User: The binder covers a patch of elongation factor Ts from Leptospira borgpetersenii serovar Hardjo-bovis where helices, strands and loops come together. It is an 81-residue minibinder.

Target sequence: MAAVTTDLIRELRERTSAGMMDCKKALEENNADIEKAITWLREKGIAKAAKKAGRETKEGRIVSYIHGNGKIGVLLELNSETDFVSKNEEFEALGKEICMQIAAMNPLYLNEESIPAADLEREKGIMKSQLEAEGKKAEQIEKILPGKIKKYVSEVCLVNQAFFKDDSKTIDDLVKEAIAKFGENITIAHFVRFQVGGL

Starting binder sequence: GLKKLQKELLKILKTQKDKKKYHNFLKAQGISENVPIFNKAVFYLDLVEAGDANEEDEKLAEKYFKKLIPILKRAQKKMAQ

In silico complex, binder last:
């Protein structure tokens, strides 16, 4: 069994922002393999966040971001259970990261449930037409279409988007990591994105 | 380096009109990874040009500039046909 050193614990803390004891345990459980320990901590954070999901988030913070030359602006409502969390600088930093994601990746919806049925049917029609133009038969399209829909959701729904700074995790994963860190439920309530000239 | 890649991108994406033109072309092609690469690269290009990029941003900018440049060069050739 490989030794868990202070250098390894420090590296894991720097990469994950997890607590010292959690990092030590993660390395101990994974034979000092830092990549496995990262995955282990993420899975533990997801389980912890699931226990807090559904709690009302009556407090929150409006976070803003104006991008580069002033051509893109974002407002975000990020909510928490208490003001203790919503006033925390790390909570604001999370909100700023989510704003930058919205600026960069231009999500149209918060989550899959937010997609109007008419919009989804329109996109399905476009996908079917493109597959037909490629020579695909109806039976083939029926088998391909679910994967294309899932990919569309991952592109247009904020919580399903890969984080643009680290594509190994989604925005949903970032929120769950924060829930585990702060010990309270955290939700993305609303966002708006403006772009000069509609770009 | 980053400055060389930035210069190459700016030769293709000189204006906001160019950015819109290439974005629309890449979206119409339906190659799923190209639009996310475009969006990320342009995000970092804006930061670098504004002088707002930190060390981590510059590393990611270099990564996405390298990915976007050949995509745009191929698109440029196709649009000229």
């Amino acid at each position: 069994m490989a030794a868990v050193t202070t250098d390894l614990i420090r590296e894991l803390r720097e990469r994950t922002s997890a607590g010292m004891m959690d990092c030590k345990k993660a390395l101990e459980e994974n034979n000092a393999d830092i990549e496995k320990a990262i995955t282990w901590l993420r899975e533990k954070g997801i389980a912890k966040a699931a226990k807090k999901a559904g709690r009302e988030t009556k407090e929150g913070r409006i976070v803003s971001y104006i991008h580069g030359n002033g051509k893109i602006g974002v407002l975000l409502e990020l909510n928490s259970e208490t003001d203790f969390v919503s006033k925390n600088e790390e909570f604001e930093a999370l909100g700023k990261e989510i704003c930058m994601q919205i600026a960069a990746m231009n999500p149209l919806y918060l989550n899959e449930e937010s997609i109007p049925a008419a919009d989804l049917e329109r996109e399905k029609g476009i996908m079917k037409s493109q597959l037909e133009a490629e020579g695909k038969k109806a039976e083939q399209i029926e088998k391909i279409l679910p994967g294309k829909i899932k990919k569309y959701v991952s592109e247009v729904c904020l919580v399903n988007q890969a984080f643009f700074k680290d594509d190994s995790k989604t925005i949903d994963d970032l929120v769950k990591e924060a829930i585990a860190k702060f010990g309270e439920n955290i939700t993305i309530a609303h966002f708006v994105r403006f772009q000069v000239g509609g770009l | 380096g980053l400055k060389k890649l930035q210069k190459e991108l700016l030769k293709i994406l000189k204006t906001q009109k160019d950015k819109k033109k290439y974005h629309n072309f890449l979206k119409a092609q339906g190659i799923s990874e190209n639009v996310p690469i475009f969006n990320k690269a342009v995000f970092y290009l804006d930061l670098v040009e504004a002088g707002d990029a930190n060390e981590e941003d510059e590393k990611l900018a270099e990564k996405y500039f390298k990915k976007l440049i050949p995509i745009l060069k191929r698109a440029q050739k196709k649009m000229a046909q």

How do they meet?

Advisor: Mostly through the binder's third helix, which lies across the target's nonpolar Met100, Ala104, Met105 and Phe164 and reaches a loop bearing His67 and Gly68. All structures and binding changes here are computed by a model, not measured. Each round tries one replacement in the running best, initially the starting binder.

User: Does binding survive lysine in place of Ala50 intact?

Advisor: Yes, it is predicted to stay intact. Both side chains rest against target Gly68 from the third helix. Binder Asp46 gains a hydrogen bond to target Asn69, and binder Gln16 meets target Lys71, but without net benefit, so Ala50 stays.

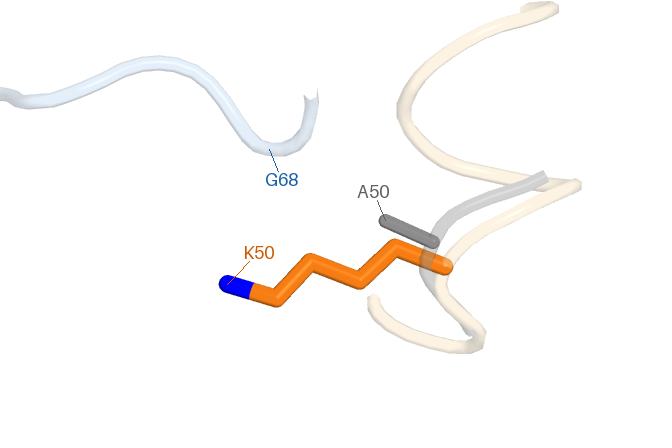
Lysine in place of Ala50 beside target Gly68, with the old side chain gray, the new one orange and the target blue. Here and below, any dashes link polar atoms that lie close in one sampled model; the text follows the consensus of the predictions, so the two can differ.

User: Does the variant with tyrosine in place of Phe43 lose affinity?

Advisor: No, predicted affinity is preserved. Phe43, on the third helix, nestles against target His67, Met100, Ala104 and Phe164, with a backbone hydrogen bond to His67. Tyrosine keeps all this and adds a hydrogen bond to target Tyr65, to no clear advantage. Phe43 stays.

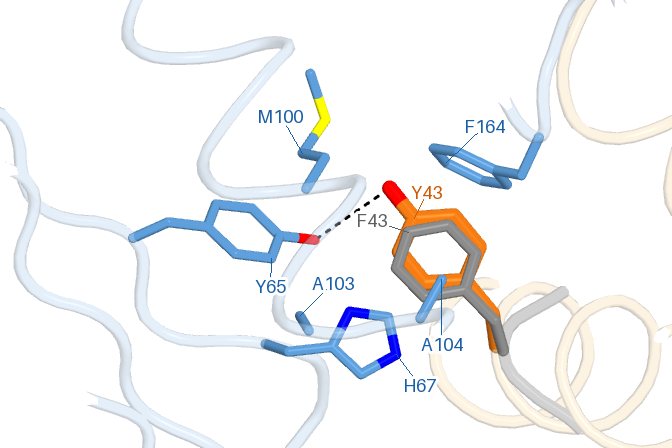
Tyrosine in place of Phe43, with target Tyr65, His67, Met100, Ala104 and Phe164.

User: Comment on whether glutamine in place of Asp57 favours or disfavours binding.

Advisor: It disfavours binding in the model and is dropped. Asp57, on the fourth helix, has no lasting target contact, and glutamine only grazes target Met100. Binder Lys20 and Asn39 actually gain contacts, so the interface does not explain the loss.

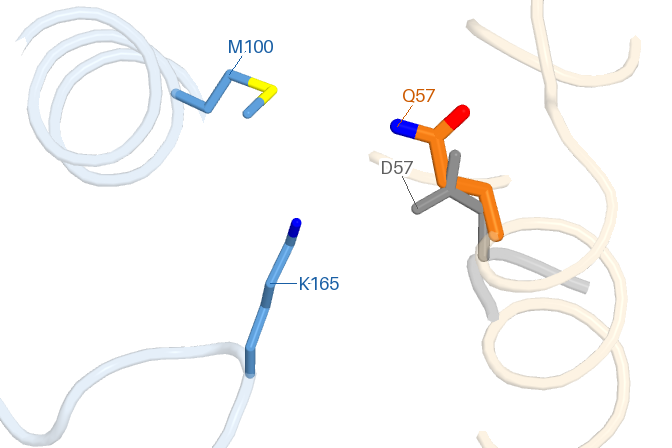
Glutamine in place of Asp57, with target Met100 and Lys165.

User: Does binding survive arginine in place of Phe43?

Advisor: No, predicted binding weakens greatly. The model can no longer place the binder reliably, so no new contacts can be described. A flexible, charged side chain probably suits the largely nonpolar site much less than an aromatic ring does. Phe43 remains.

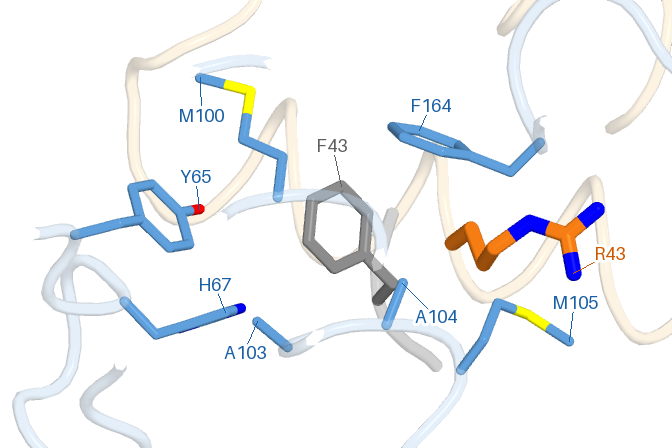
Arginine in place of Phe43, with target His67, Met100, Ala104 and Phe164.

User: Does the variant with glutamate in place of Asp46 lose affinity?

Advisor: No, it gains predicted affinity and becomes the running best. Aspartate at this third-helix position lies against target His67 and hydrogen-bonds to it. Glutamate does both and also bonds to target Asn69. Its extra methylene plausibly lets the same charged group span the loop more comfortably.

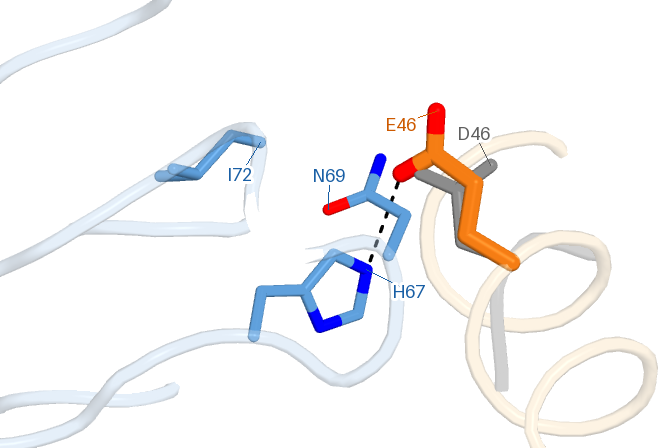
Glutamate in place of Asp46, with target His67, Asn69 and Ile72.

User: Does aspartate in place of Ala50 favour or disfavour binding?

Advisor: It does neither, by prediction, and Ala50 stays. Alanine simply touches target Gly68, whereas aspartate contacts Gly68 and Asn69 and hydrogen-bonds to their backbone. Binder Ile31 and Glu33 also reach target Lys151. The cost of drawing a carboxylate out of water may offset these additions.

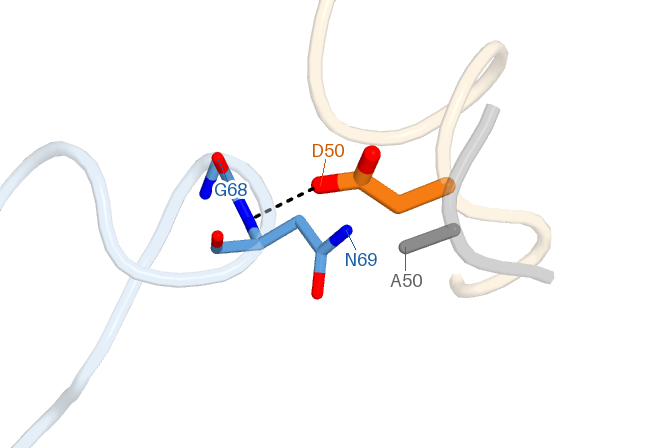
Aspartate in place of Ala50, with target Gly68 and Asn69.

User: Does binding come through isoleucine in place of Leu47 intact?

Advisor: No, it is predicted to weaken, and the replacement is dropped. Both isomers lean on target His67, and binder Tyr64 gains a hydrogen bond to the backbone of target Phe164, so the contacts offer no explanation. Isoleucine branches next to the backbone, which may suit the third helix less well.

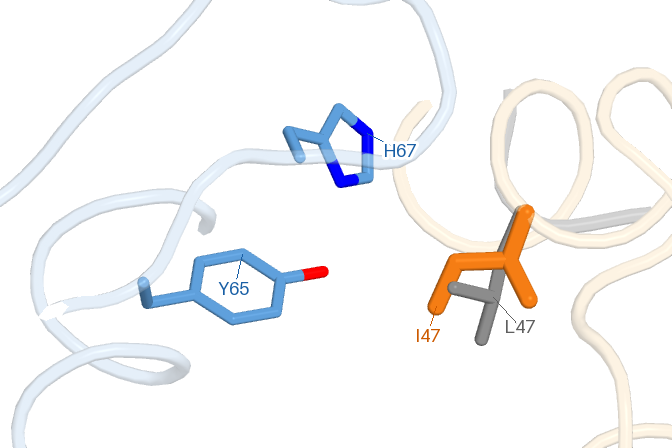
Isoleucine in place of Leu47, with target Tyr65 and His67.

User: Is affinity lost with isoleucine in place of Asn39?

Advisor: No, computed affinity is preserved. Either residue only brushes target Ala104 and Met105 from the third helix. Binder Lys20, His23 and Phe38 gain contacts with the target's C-terminal tail, while binder Lys40 leaves target Met105. With no net gain, Asn39 stays.

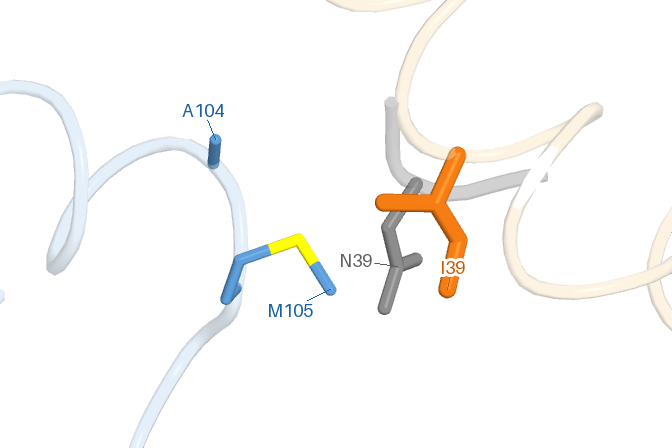
Isoleucine in place of Asn39, with target Ala104 and Met105.

User: Comment on whether alanine in place of Leu68 favours or disfavours binding.

Advisor: It probably disfavours binding, though the prediction is uncertain. Neither residue at this fourth-helix position steadily touches the target, and a new contact between binder Gln16 and target Lys71 explains no loss. Leucine may support the binder's own fold, and it stays.

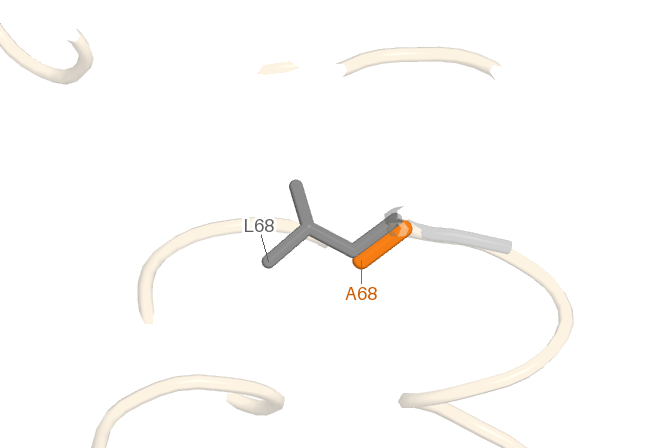
Alanine in place of Leu68, with no target residue near enough to draw.

User: Does binding survive leucine in place of Phe43 intact?

Advisor: No, modelled binding falls sharply, and no dependable bound arrangement emerges. Leucine is nonpolar too, so hydrophobicity alone seems insufficient. The site between target His67 and Phe164 appears to need a broad, flat ring. Phe43 is retained.

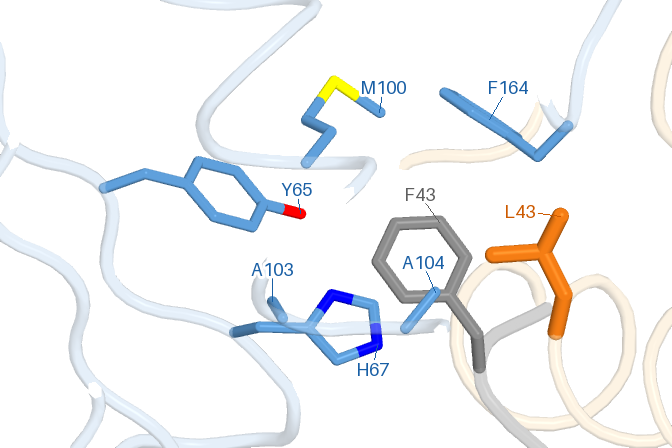
Leucine in place of Phe43, with target His67, Met100, Ala104 and Phe164.

User: Does the variant with methionine in place of Lys20 lose affinity?

Advisor: Probably yes, according to the model, so it is set aside. Lys20, on the second helix, rests on target Leu199, while methionine finds no lasting partner. The backbone hydrogen bond between binder Phe43 and target His67 also disappears. A new salt bridge from binder Asp57 to target Lys165 apparently fails to compensate.

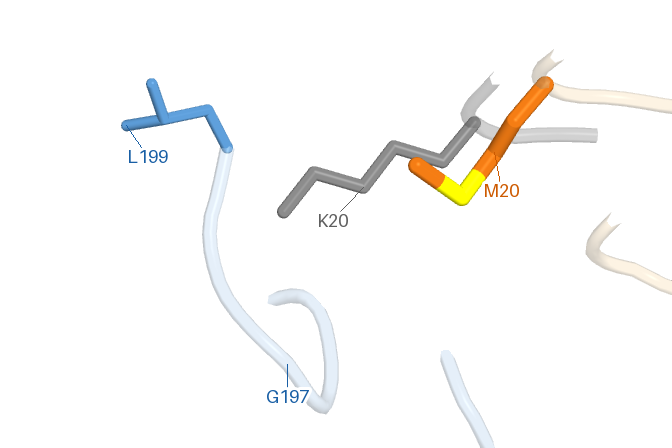
Methionine in place of Lys20, with target Gly197 and Leu199.

User: Does alanine in place of Lys40 favour or disfavour binding?

Advisor: It favours predicted binding, and Ala40 joins Glu46 in the running best. Lysine stretches from the third helix across target Met105 and Phe164, whereas alanine just skims Met105. Removing a bulky, charged group from this nonpolar surface may be what helps. Binder Tyr64 also gains a hydrogen bond to the backbone of target Phe164, though that bond accompanies a predicted loss with isoleucine at position 47.

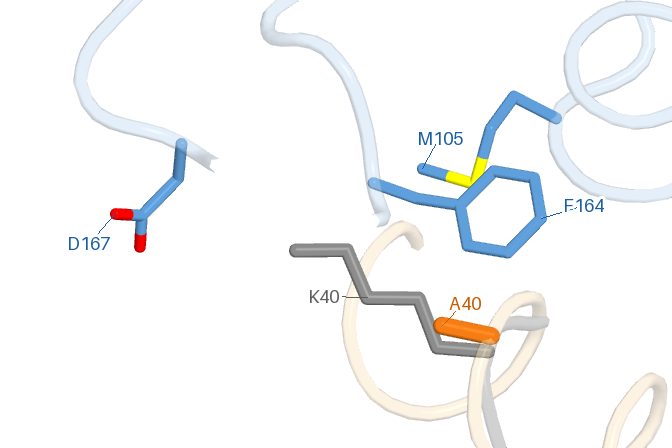
Alanine in place of Lys40, with target Met105, Phe164 and Asp167.

User: Does binding withstand glutamine in place of Phe43?

Advisor: No, it is predicted to weaken severely, so Phe43 stays. In the running best, the ring touches target Tyr65, His67, Met100, Ala104 and Phe164. With glutamine, the binder's position becomes uncertain, presumably because a smaller, polar amide cannot reproduce that packing.

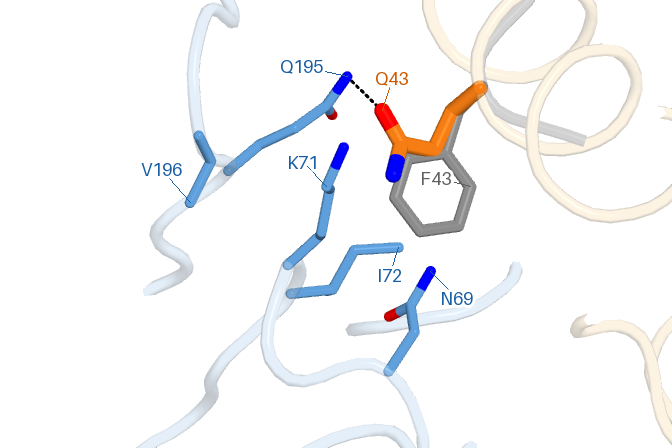
Glutamine in place of Phe43, with the old binder laid onto the new pose and target Asn69, Lys71, Ile72, Gln195 and Val196 drawn.

User: Does the variant with lysine in place of Leu47 lose affinity?

Advisor: No, it gains a little predicted affinity, and Lys47 enters the running best. Leucine presses on target His67, while lysine makes only glancing contact with Tyr65 and His67. Binder Ile31 also meets target Lys151. Close nonpolar packing seems unnecessary at position 47, and lysine, like leucine, suits a helix better than isoleucine, although the source of the small gain is unclear.

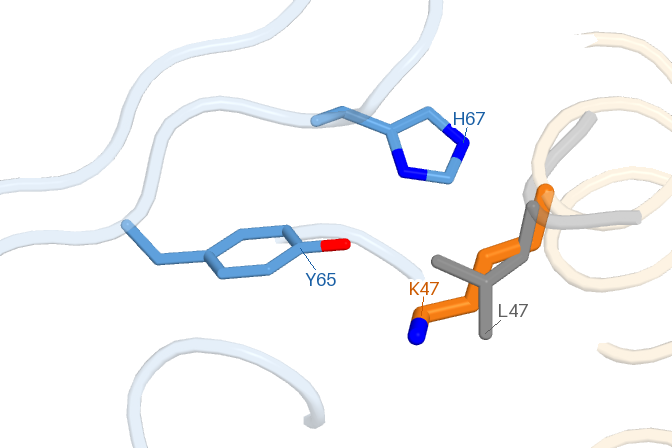
Lysine in place of Leu47, with target Tyr65 and His67.

User: Comment on whether leucine in place of Tyr44 favours or disfavours binding.

Advisor: It does neither in the prediction, so Tyr44 stays. This third-helix tyrosine lies against target Phe164, a contact leucine gives up. Binder Ile31 leaves target Lys151 and binder Phe43 loses its backbone hydrogen bond, while binder Gln16 and Asp52 reach target Leu199 and Gly68, respectively. Binder Glu56 also nears the like-charged target Glu97. These changes may roughly cancel.

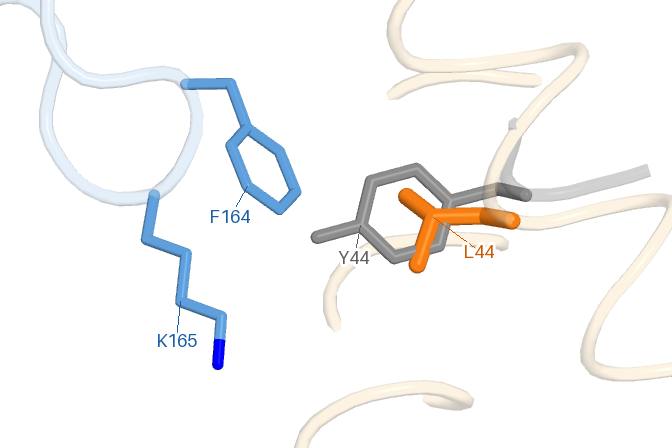
Leucine in place of Tyr44, with target Phe164 and Lys165.

User: Does binding survive histidine in place of Lys63 intact?

Advisor: Yes, computed binding is about the same, and the running best is unchanged. Lys63, on the fourth helix, scarcely reaches target Asp167, so there is probably little to lose when histidine makes no steady contact. In the binder's loop, Ser32 takes over from Ile31 against target Lys151.

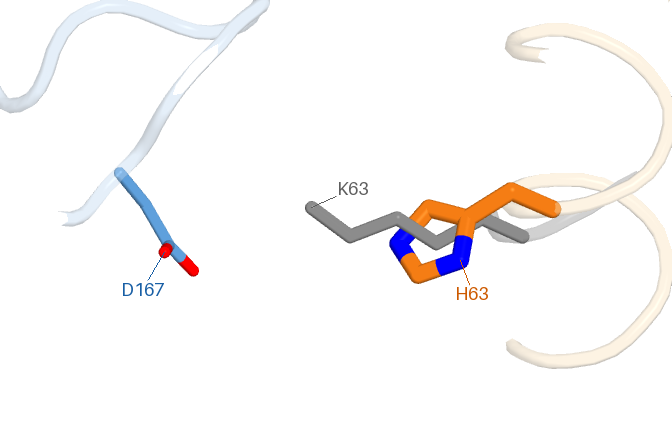
Histidine in place of Lys63, with target Asp167.

User: Does the present running best lose affinity with isoleucine in place of Asn39?

Advisor: Yes, much of its predicted affinity is lost, and Asn39 stays. Asparagine now sits against target Met105, whereas isoleucine only grazes Ala104 and Met105. The binder shifts, losing its Ile31 contact with target Lys151 and its Phe43 backbone bond to target His67. The same replacement is neutral before Ala40 and Lys47 arrive, so its effect appears to depend on one or both of them.

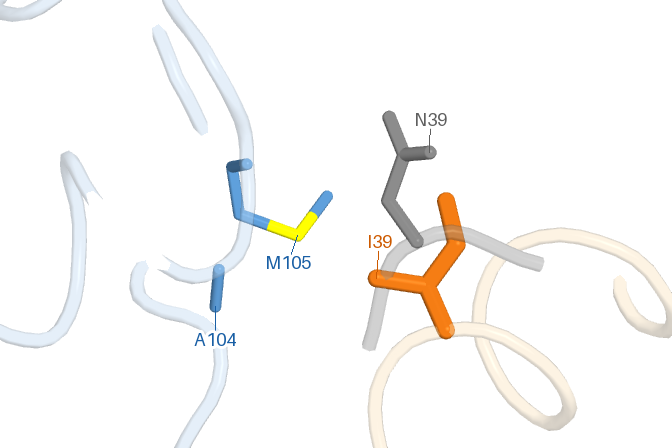
Isoleucine in place of Asn39, beside target Ala104 and Met105.

User: Which design is best overall?

Advisor: The one with glutamate in place of Asp46, alanine in place of Lys40 and lysine in place of Leu47. It is predicted to bind far better than the starting binder, and its interface is modelled with confidence.

Final binder sequence: GLKKLQKELLKILKTQKDKKKYHNFLKAQGISENVPIFNAAVFYLEKVEAGDANEEDEKLAEKYFKKLIPILKRAQKKMAQ

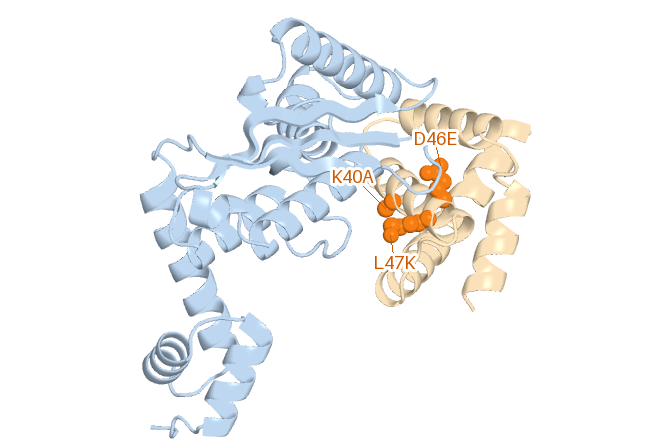
The whole final complex, with the target pale blue, the binder pale orange and the side chains that differ from the start as orange spheres.

User: What does this target want from a binder?

Advisor: The predictions favour a helix anchored by an aromatic ring at binder position 43, set among target Tyr65, His67, Met100, Ala104 and Phe164. Phenylalanine and tyrosine both serve. Around that anchor, they favour glutamate at 46 to reach target His67 and Asn69, small, uncharged alanine at 40 beside target Phe164, and, slightly, lysine at 47.

Binder positions 44, 50 and 63 tolerate the replacements tried. Farther out, binder Ile31, Leu60 and Tyr64 meet target Lys151, Lys165 and the Phe164 backbone, respectively, though no round replaces them.

The predictions argue strongly against arginine, leucine or glutamine at binder position 43, and against isoleucine at 39 once Ala40 and Lys47 are present. They also disfavour isoleucine at 47, glutamine at 57 and, less certainly, methionine at 20 and alanine at 68. Extra contacts alone often bring no predicted gain, so the priority is to keep the aromatic anchor and fit the length and charge of its neighbours to the surface they face.